# Nanobody design against a Symbiodiniaceae GSKIP domain-containing protein

Target sequence: MLEPRPLAEDLYHYKEHYQDMFHELEIIRAVPGEPTAHFRLVSRLPSRRTVEVLLSESAFHVQKDSQEESTLRDAKFESFEQLLSSLDGAEVFGTRLCDLVSQRLREDAGDAKSEADDADL

Starting nanobody, numbered sequentially along the chain: EVQLVESGGGLVQPGGSLRLSCAASGRTFSSTDMAWFRQAPGQEREFVAGIFGSIGLPLYADSVRGRFTNSRDNSKNTLYLQMNSLRAEDTAVYYCAASRGPHFLDFLLGRAPAYWGQGTLVTVSS

In silico complex, binder last:
Amino acid sequence: MLEPRPLAEDLYHYKEHYQDMFHELEIIRAVPGEPTAHFRLVSRLPSRRTVEVLLSESAFHVQKDSQEESTLRDAKFESFEQLLSSLDGAEVFGTRLCDLVSQRLREDAGDAKSEADDADL
Amino acid sequence: EVQLVESGGGLVQPGGSLRLSCAASGRTFSSTDMAWFRQAPGQEREFVAGIFGSIGLPLYADSVRGRFTNSRDNSKNTLYLQMNSLRAEDTAVYYCAASRGPHFLDFLLGRAPAYWGQGTLVTVSS
Repeated sequence: MLEPRPLAEDLYHYKEHYQDMFHELEIIRAVPGEPTAHFRLVSRLPSRRTVEVLLSESAFHVQKDSQEESTLRDAKFESFEQLLSSLDGAEVFGTRLCDLVSQRLREDAGDAKSEADDADL
Repeated sequence: EVQLVESGGGLVQPGGSLRLSCAASGRTFSSTDMAWFRQAPGQEREFVAGIFGSIGLPLYADSVRGRFTNSRDNSKNTLYLQMNSLRAEDTAVYYCAASRGPHFLDFLLGRAPAYWGQGTLVTVSS
């Protein structure tokens, strides 16, 4: 039996772990067990673009876009990362993701070992 | 049944180069997040390089950026790691992994379920 995607958990995961990839992620509605979730995303400078997104098992569906000449309104993306890449462009997104991964790897090393343990060489 | 098989490891002098391959079988991984990890004796397994599957975006740990190049050939269902300017601290068993879940960041941090290969040894020694 295939399990339904845990959309609410996924949305909280993005908010908690991808926070350096955006200015703000506001969860509008994320109820466990529901077939959709809804959030608002504000991109970082220089764009500072706001989109509202309906998340389902099949797509991140852009409902609203703060830019009137939007090419993203009604666009659907398969992943949060595709959405971010479309908002910020692949180069900016890629740089930010690499930096985030690098930062998290350094934090994991610090969390796994105390500085006193490292003093032993 | 999913299988990942690494090859291309060996002994090389500092400053040298090696190219690792990871042949995947059992299903197509053309849009799957994939990564290389490595483990030196007595150390925890660590992320080396990855590919964000749906757009083919390569990602690198700070320690290898500029020296290693990660790429994928979807027609051969194969992930590659070109390793240049090798150093003694690059000595490790290198593992190929393919993500089993939706959380890309957790996968790259080694915290998410994955398919793993058996590993290929790279030794950098003068």

All structures and binding effects here come from computation, not measurement.

## 1. F104->P/L109->F

Judged against the starting design, this mutant's predicted hold on the target is looser. In CDR3, P104 keeps target E81 but loses L97, while F109 trades target L105 for H13, H17 and Y18. The pose shifts and binder R111 loses its salt bridge to D108, suggesting that the reshaped loop seats poorly. The start remains the working design.

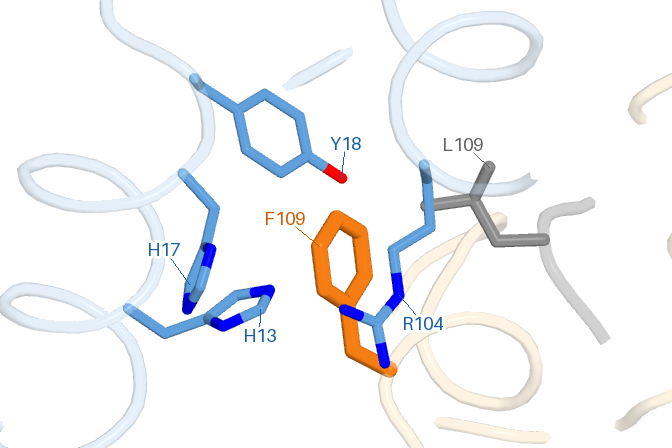
L109->F near target H13, H17, Y18 and R104, with the old binder overlaid on the new pose (old side chain gray, new orange, target blue). These views use one predicted model apiece and draw its polar contacts as dashes; the description keeps to bonds found in a majority of the models.

## 2. S54->R/L59->F/H103->N

Predicted affinity is much lower than the working design's, and the mutant has no reliable docked structure. Originally, CDR2's S54 hydrogen-bonds to target Q82, its L59 rests against L97 and C98, and CDR3's H103 hydrogen-bonds to D10. The larger CDR2 side chains may crowd the interface, but no single cause is isolated.

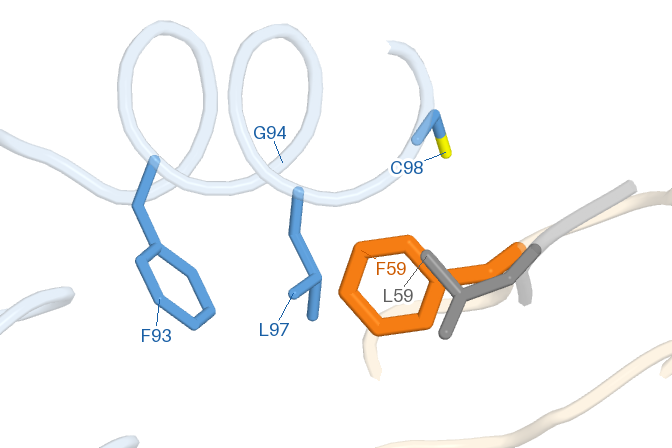
L59->F beside target F93, G94, L97 and C98.

## 3. L59->R/L105->Y

Under these substitutions, the modelled interface becomes far weaker, with no dependable placement. Both leucines cover largely nonpolar target surface: L59 at L97 and C98, and CDR3's L105 at Y18, L100 and V101. A charge at one site and a bulky polar ring at the other probably suit it badly.

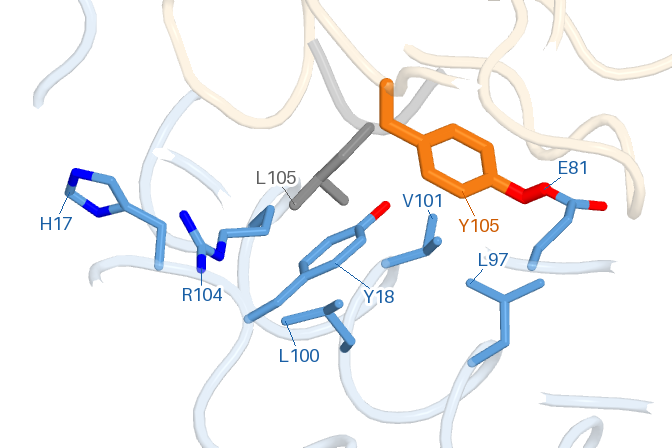
L105->Y among target H17, Y18, L100 and V101.

## 4. A112->G

Grafting this substitution onto the working design loosens its predicted grip. Neither residue at this CDR3 position makes lasting contact with the target, so contacts offer no explanation. Glycine may make the loop too flexible.

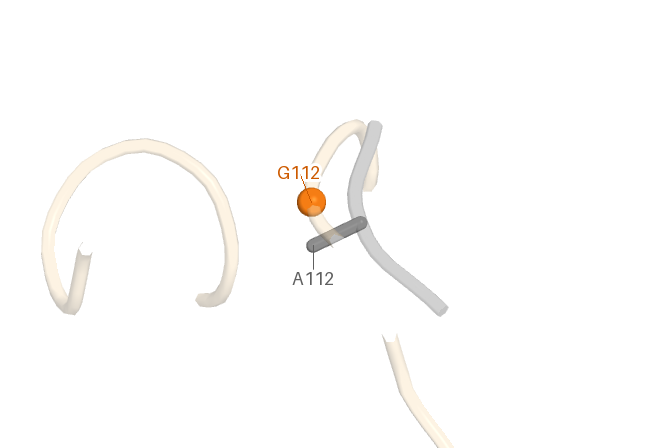
A112->G, with no target residue close enough to draw.

## 5. F52->L/R100->V/F104->V

This combination improves predicted binding and becomes the working design. CDR2's L52 keeps target F93 but gives up E81, while V104 keeps E81 and gives up L97. Binder position 100 stays off the interface, and binder I55 gains target S85. Smaller hydrophobic side chains may let the loops settle better, though the credit cannot be divided.

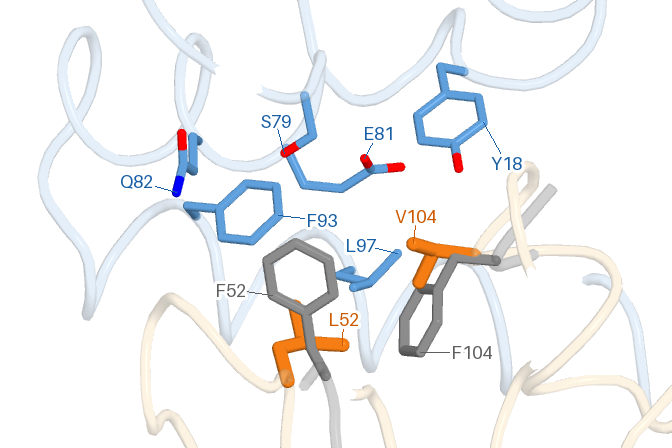
F52->L/F104->V near target Y18, E81, F93 and L97.

## 6. R111->K

Against the working design, the computed hold is neither firmer nor looser. Lysine preserves CDR3's salt bridge to target D108, suggesting that either positive side chain serves. The working design keeps R111.

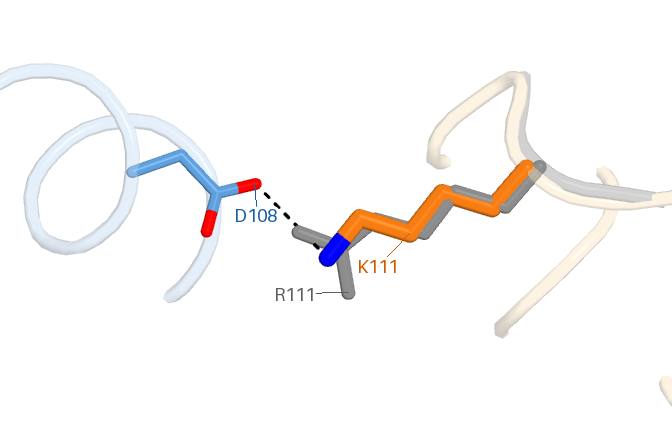
R111->K beside target D108.

## 7. L105->K

Expected affinity falls sharply, and no convincing complex emerges. Binder L105 lies against target Y18 and L100, with a backbone hydrogen bond to Y18. Lysine probably pays heavily for bringing a charge into this hydrophobic patch.

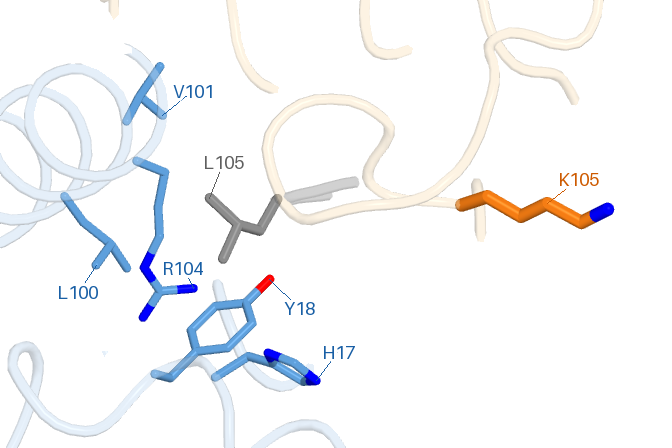
L105->K, overlaid on the earlier pose, near target H17, Y18, L100 and V101.

## 8. V104->R/L109->F/R111->K

The predicted interface becomes much weaker, and its geometry is uncertain. In the working design, V104 contacts target E81, L109 contacts V101, R104 and L105, and R111 pairs with D108. Since R111->K is neutral alone, the added bulk or charge at 104 and 109 is the likelier cause. L109->F also appears in the first, weaker mutant.

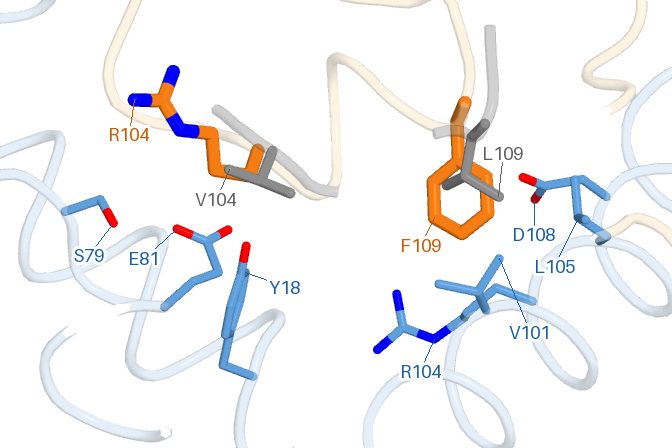
V104->R/L109->F near target Y18, E81, V101, R104 and L105.

## 9. H103->F

This substitution tightens the modelled grip and joins the working design. Histidine hydrogen-bonds to target D10 and touches H13; phenylalanine gives up that bond but lies across D10, H13 and Y14. Binder V104 also gains a backbone hydrogen bond to Y18, and binder D106 a hydrogen bond to H13. Broad ring packing on this helix appears to outweigh the lost polar contact.

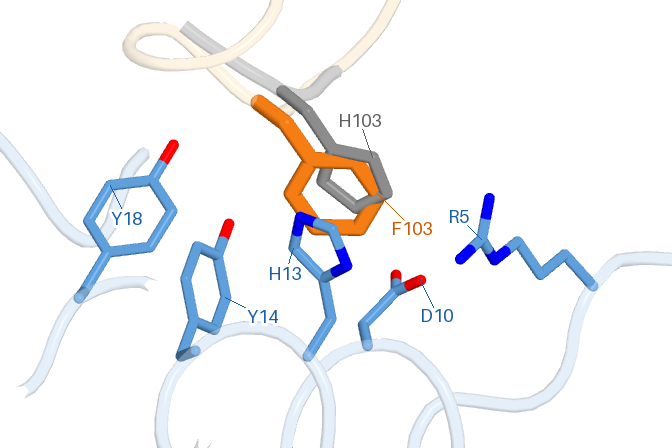
H103->F against target D10, H13 and Y14.

## 10. L52->K/I55->V/L57->F

These CDR2 substitutions greatly worsen predicted binding, leaving no trustworthy pose. All three original residues contact target F93, and I55 also meets Q82. Adding a charge while resizing two neighbors plausibly breaks up this hydrophobic cluster.

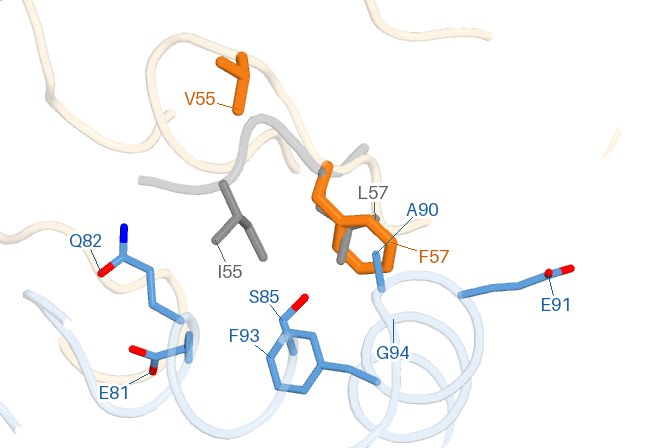
I55->V/L57->F, overlaid on the earlier pose, near target Q82, A90 and F93.

## 11. L57->V

Compared with the working design, the predicted hold is far looser. Leucine reaches target F93, whereas the shorter valine only grazes G94 and L97. The pose shifts, with binder L52 also leaving F93 and binder F103 leaving D10. Leucine's reach seems to help position the whole nanobody.

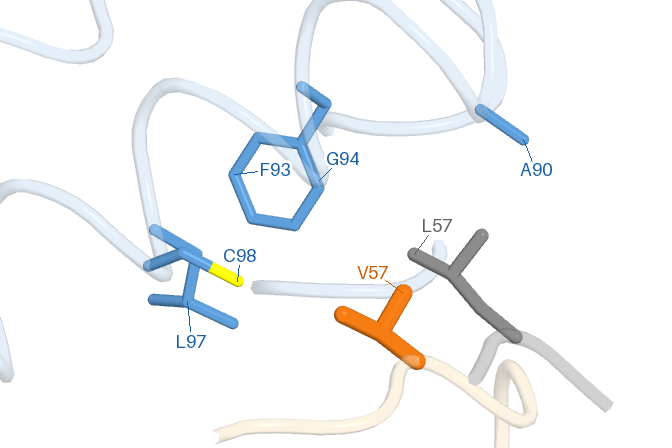
L57->V near target A90, F93, G94 and L97.

## 12. S54->Y/F103->V

Computed affinity is much lower, and the mutant cannot be placed with confidence. Binder S54 hydrogen-bonds to target S79 and Q82, a spot where tyrosine may not fit. Valine at 103 lacks the ring that covers D10, H13 and Y14. Either change could be responsible.

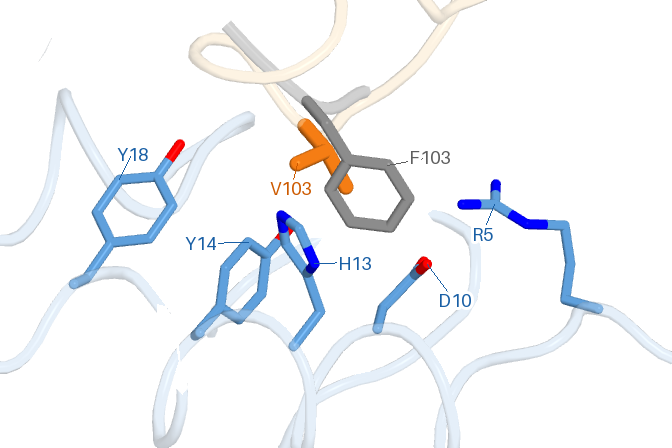
F103->V beside target D10, H13 and Y14.

## 13. I55->H/L57->N/F103->Y

The modelled interface becomes far weaker. H55 keeps target F93 but loses Q82, and N57 exchanges F93 packing for a hydrogen bond to the A90 backbone. Y103 retains the ring contacts and adds a hydrogen bond to D10, while binder D106 loses H13 and L109 loses V101. Given the L57->V result, poorer hydrophobic cover of F93 is a likely contributor.

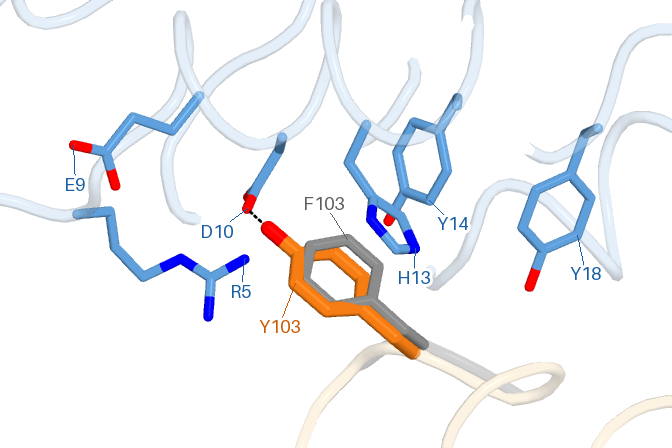
F103->Y beside target D10, H13 and Y14.

## 14. S54->Y/L59->I/L109->G

Adding these substitutions severely loosens the expected grip, and no credible arrangement is found. Tyrosine again replaces the serine bonded to target S79 and Q82. Isoleucine reshapes the side chain lying on G94, L97 and C98, and glycine removes the one covering V101, R104 and L105. Their effects cannot be separated.

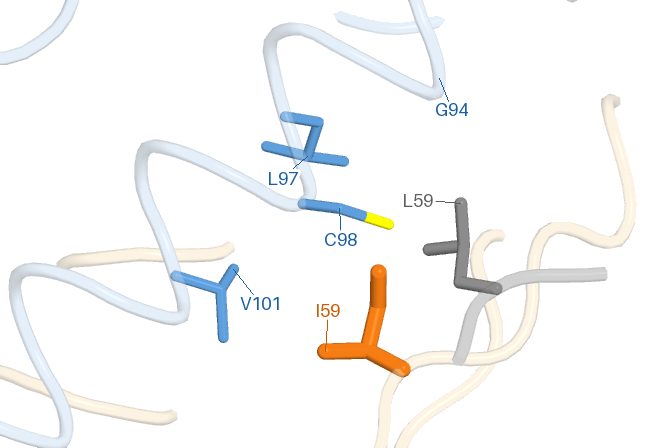
L59->I near target G94, L97 and C98.

## 15. S99->K/P102->R

This CDR3 pair improves predicted binding and is carried into the working design. P102 only brushes target Y14 and E81, whereas R102 lies against P6 and forms salt bridges with E9 and D10. Position 99 has no sustained target contact before or after, and binder D106 loses its bond to H13. Charge pairing is the probable source of the gain, although R102 is not tested alone.

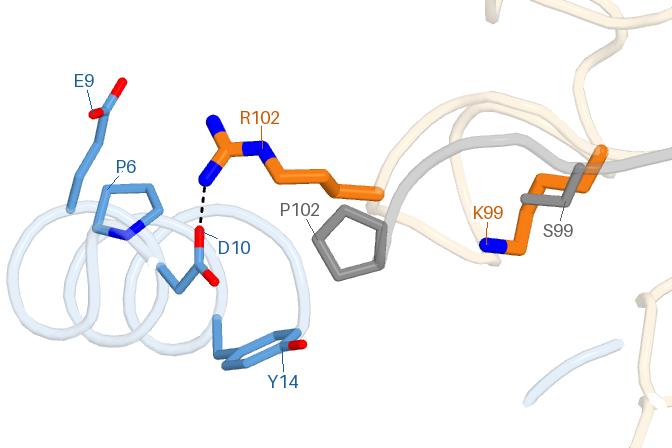
S99->K/P102->R with target P6, E9, D10 and Y14.

## 16. R102->L/F103->A/L105->M

Relative to the working design, the computed hold is much looser. L102 forfeits both salt bridges and moves onto target D10, H13 and Y14, the former site of F103, while A103 makes only glancing contact. M105 keeps L100 and V101 but loses H17 and Y18. The rearranged loop apparently cannot replace the lost charge and ring.

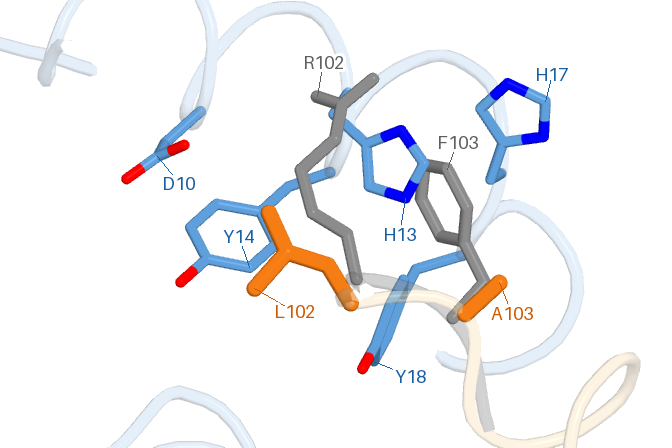
R102->L/F103->A near target D10, H13, Y14 and Y18, with the old binder overlaid on the new pose.

## 17. L105->I/R111->H

Predicted affinity is lower, so the working design stands. I105 keeps target Y18 and L100 and gains L97, but loses H17, V101 and the backbone hydrogen bond to Y18. H111, shorter and mostly uncharged, scarcely reaches D108. Both the altered branching and the missing salt bridge may contribute.

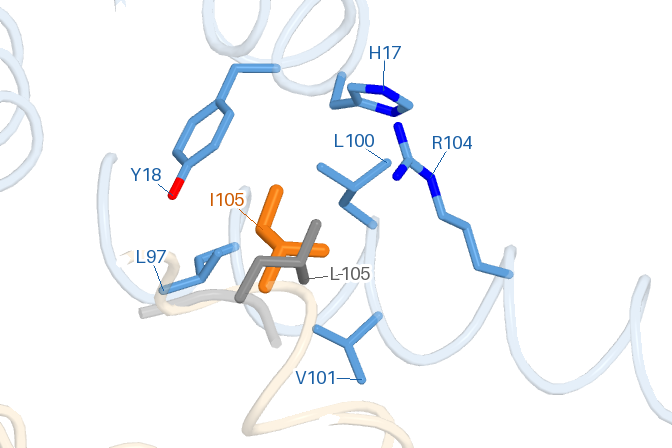
L105->I among target H17, Y18, L97, L100 and V101.

## The final design and what the target favors

The best design is mutant 15, which carries F52->L/S99->K/R100->V/P102->R/H103->F/F104->V. It is predicted to bind far better than the start, through a confidently modelled interface.

Final sequence: EVQLVESGGGLVQPGGSLRLSCAASGRTFSSTDMAWFRQAPGQEREFVAGILGSIGLPLYADSVRGRFTNSRDNSKNTLYLQMNSLRAEDTAVYYCAAKVGRFVLDFLLGRAPAYWGQGTLVTVSS

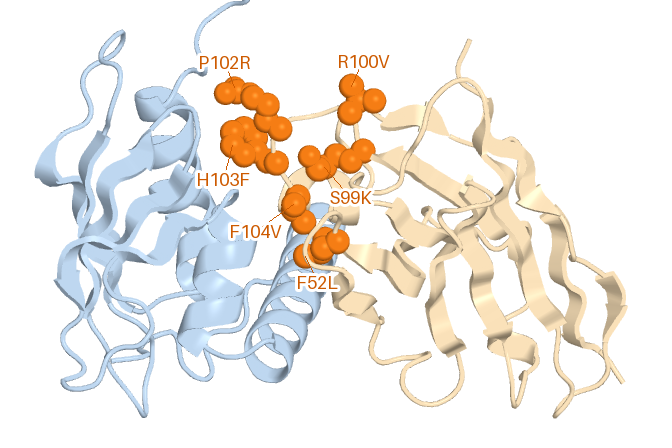
The whole final complex, with the target pale blue, the binder pale orange and the changed side chains as orange spheres.

The predictions favor hydrophobic side chains along the target helix running from A90 to L105. CDR2's L52, L57 and L59 cover its F93 to C98 stretch, with I55 nearby on E81 and Q82. Framework F47 and CDR3's L105, L108 and L109 gather around target V101. Leucine is favored over valine at binder position 57, and every mutant replacing leucine at 59, 105 or 109 fares worse, though mostly alongside other changes.

The rest of CDR3 favors phenylalanine at 103 against target H13 and Y14, and accommodates a compact valine at 104 near E81 and Y18. Positive charges suit the acidic edges: arginine at 102 for E9 and D10, and arginine or lysine at 111 for D108.

The predictions argue against charges in the hydrophobic patches, especially at binder 105, and against glycine at 112. Bulky replacements for S54 appear only in much weaker combinations, and new hydrogen bonds do not make up for lost packing around target F93.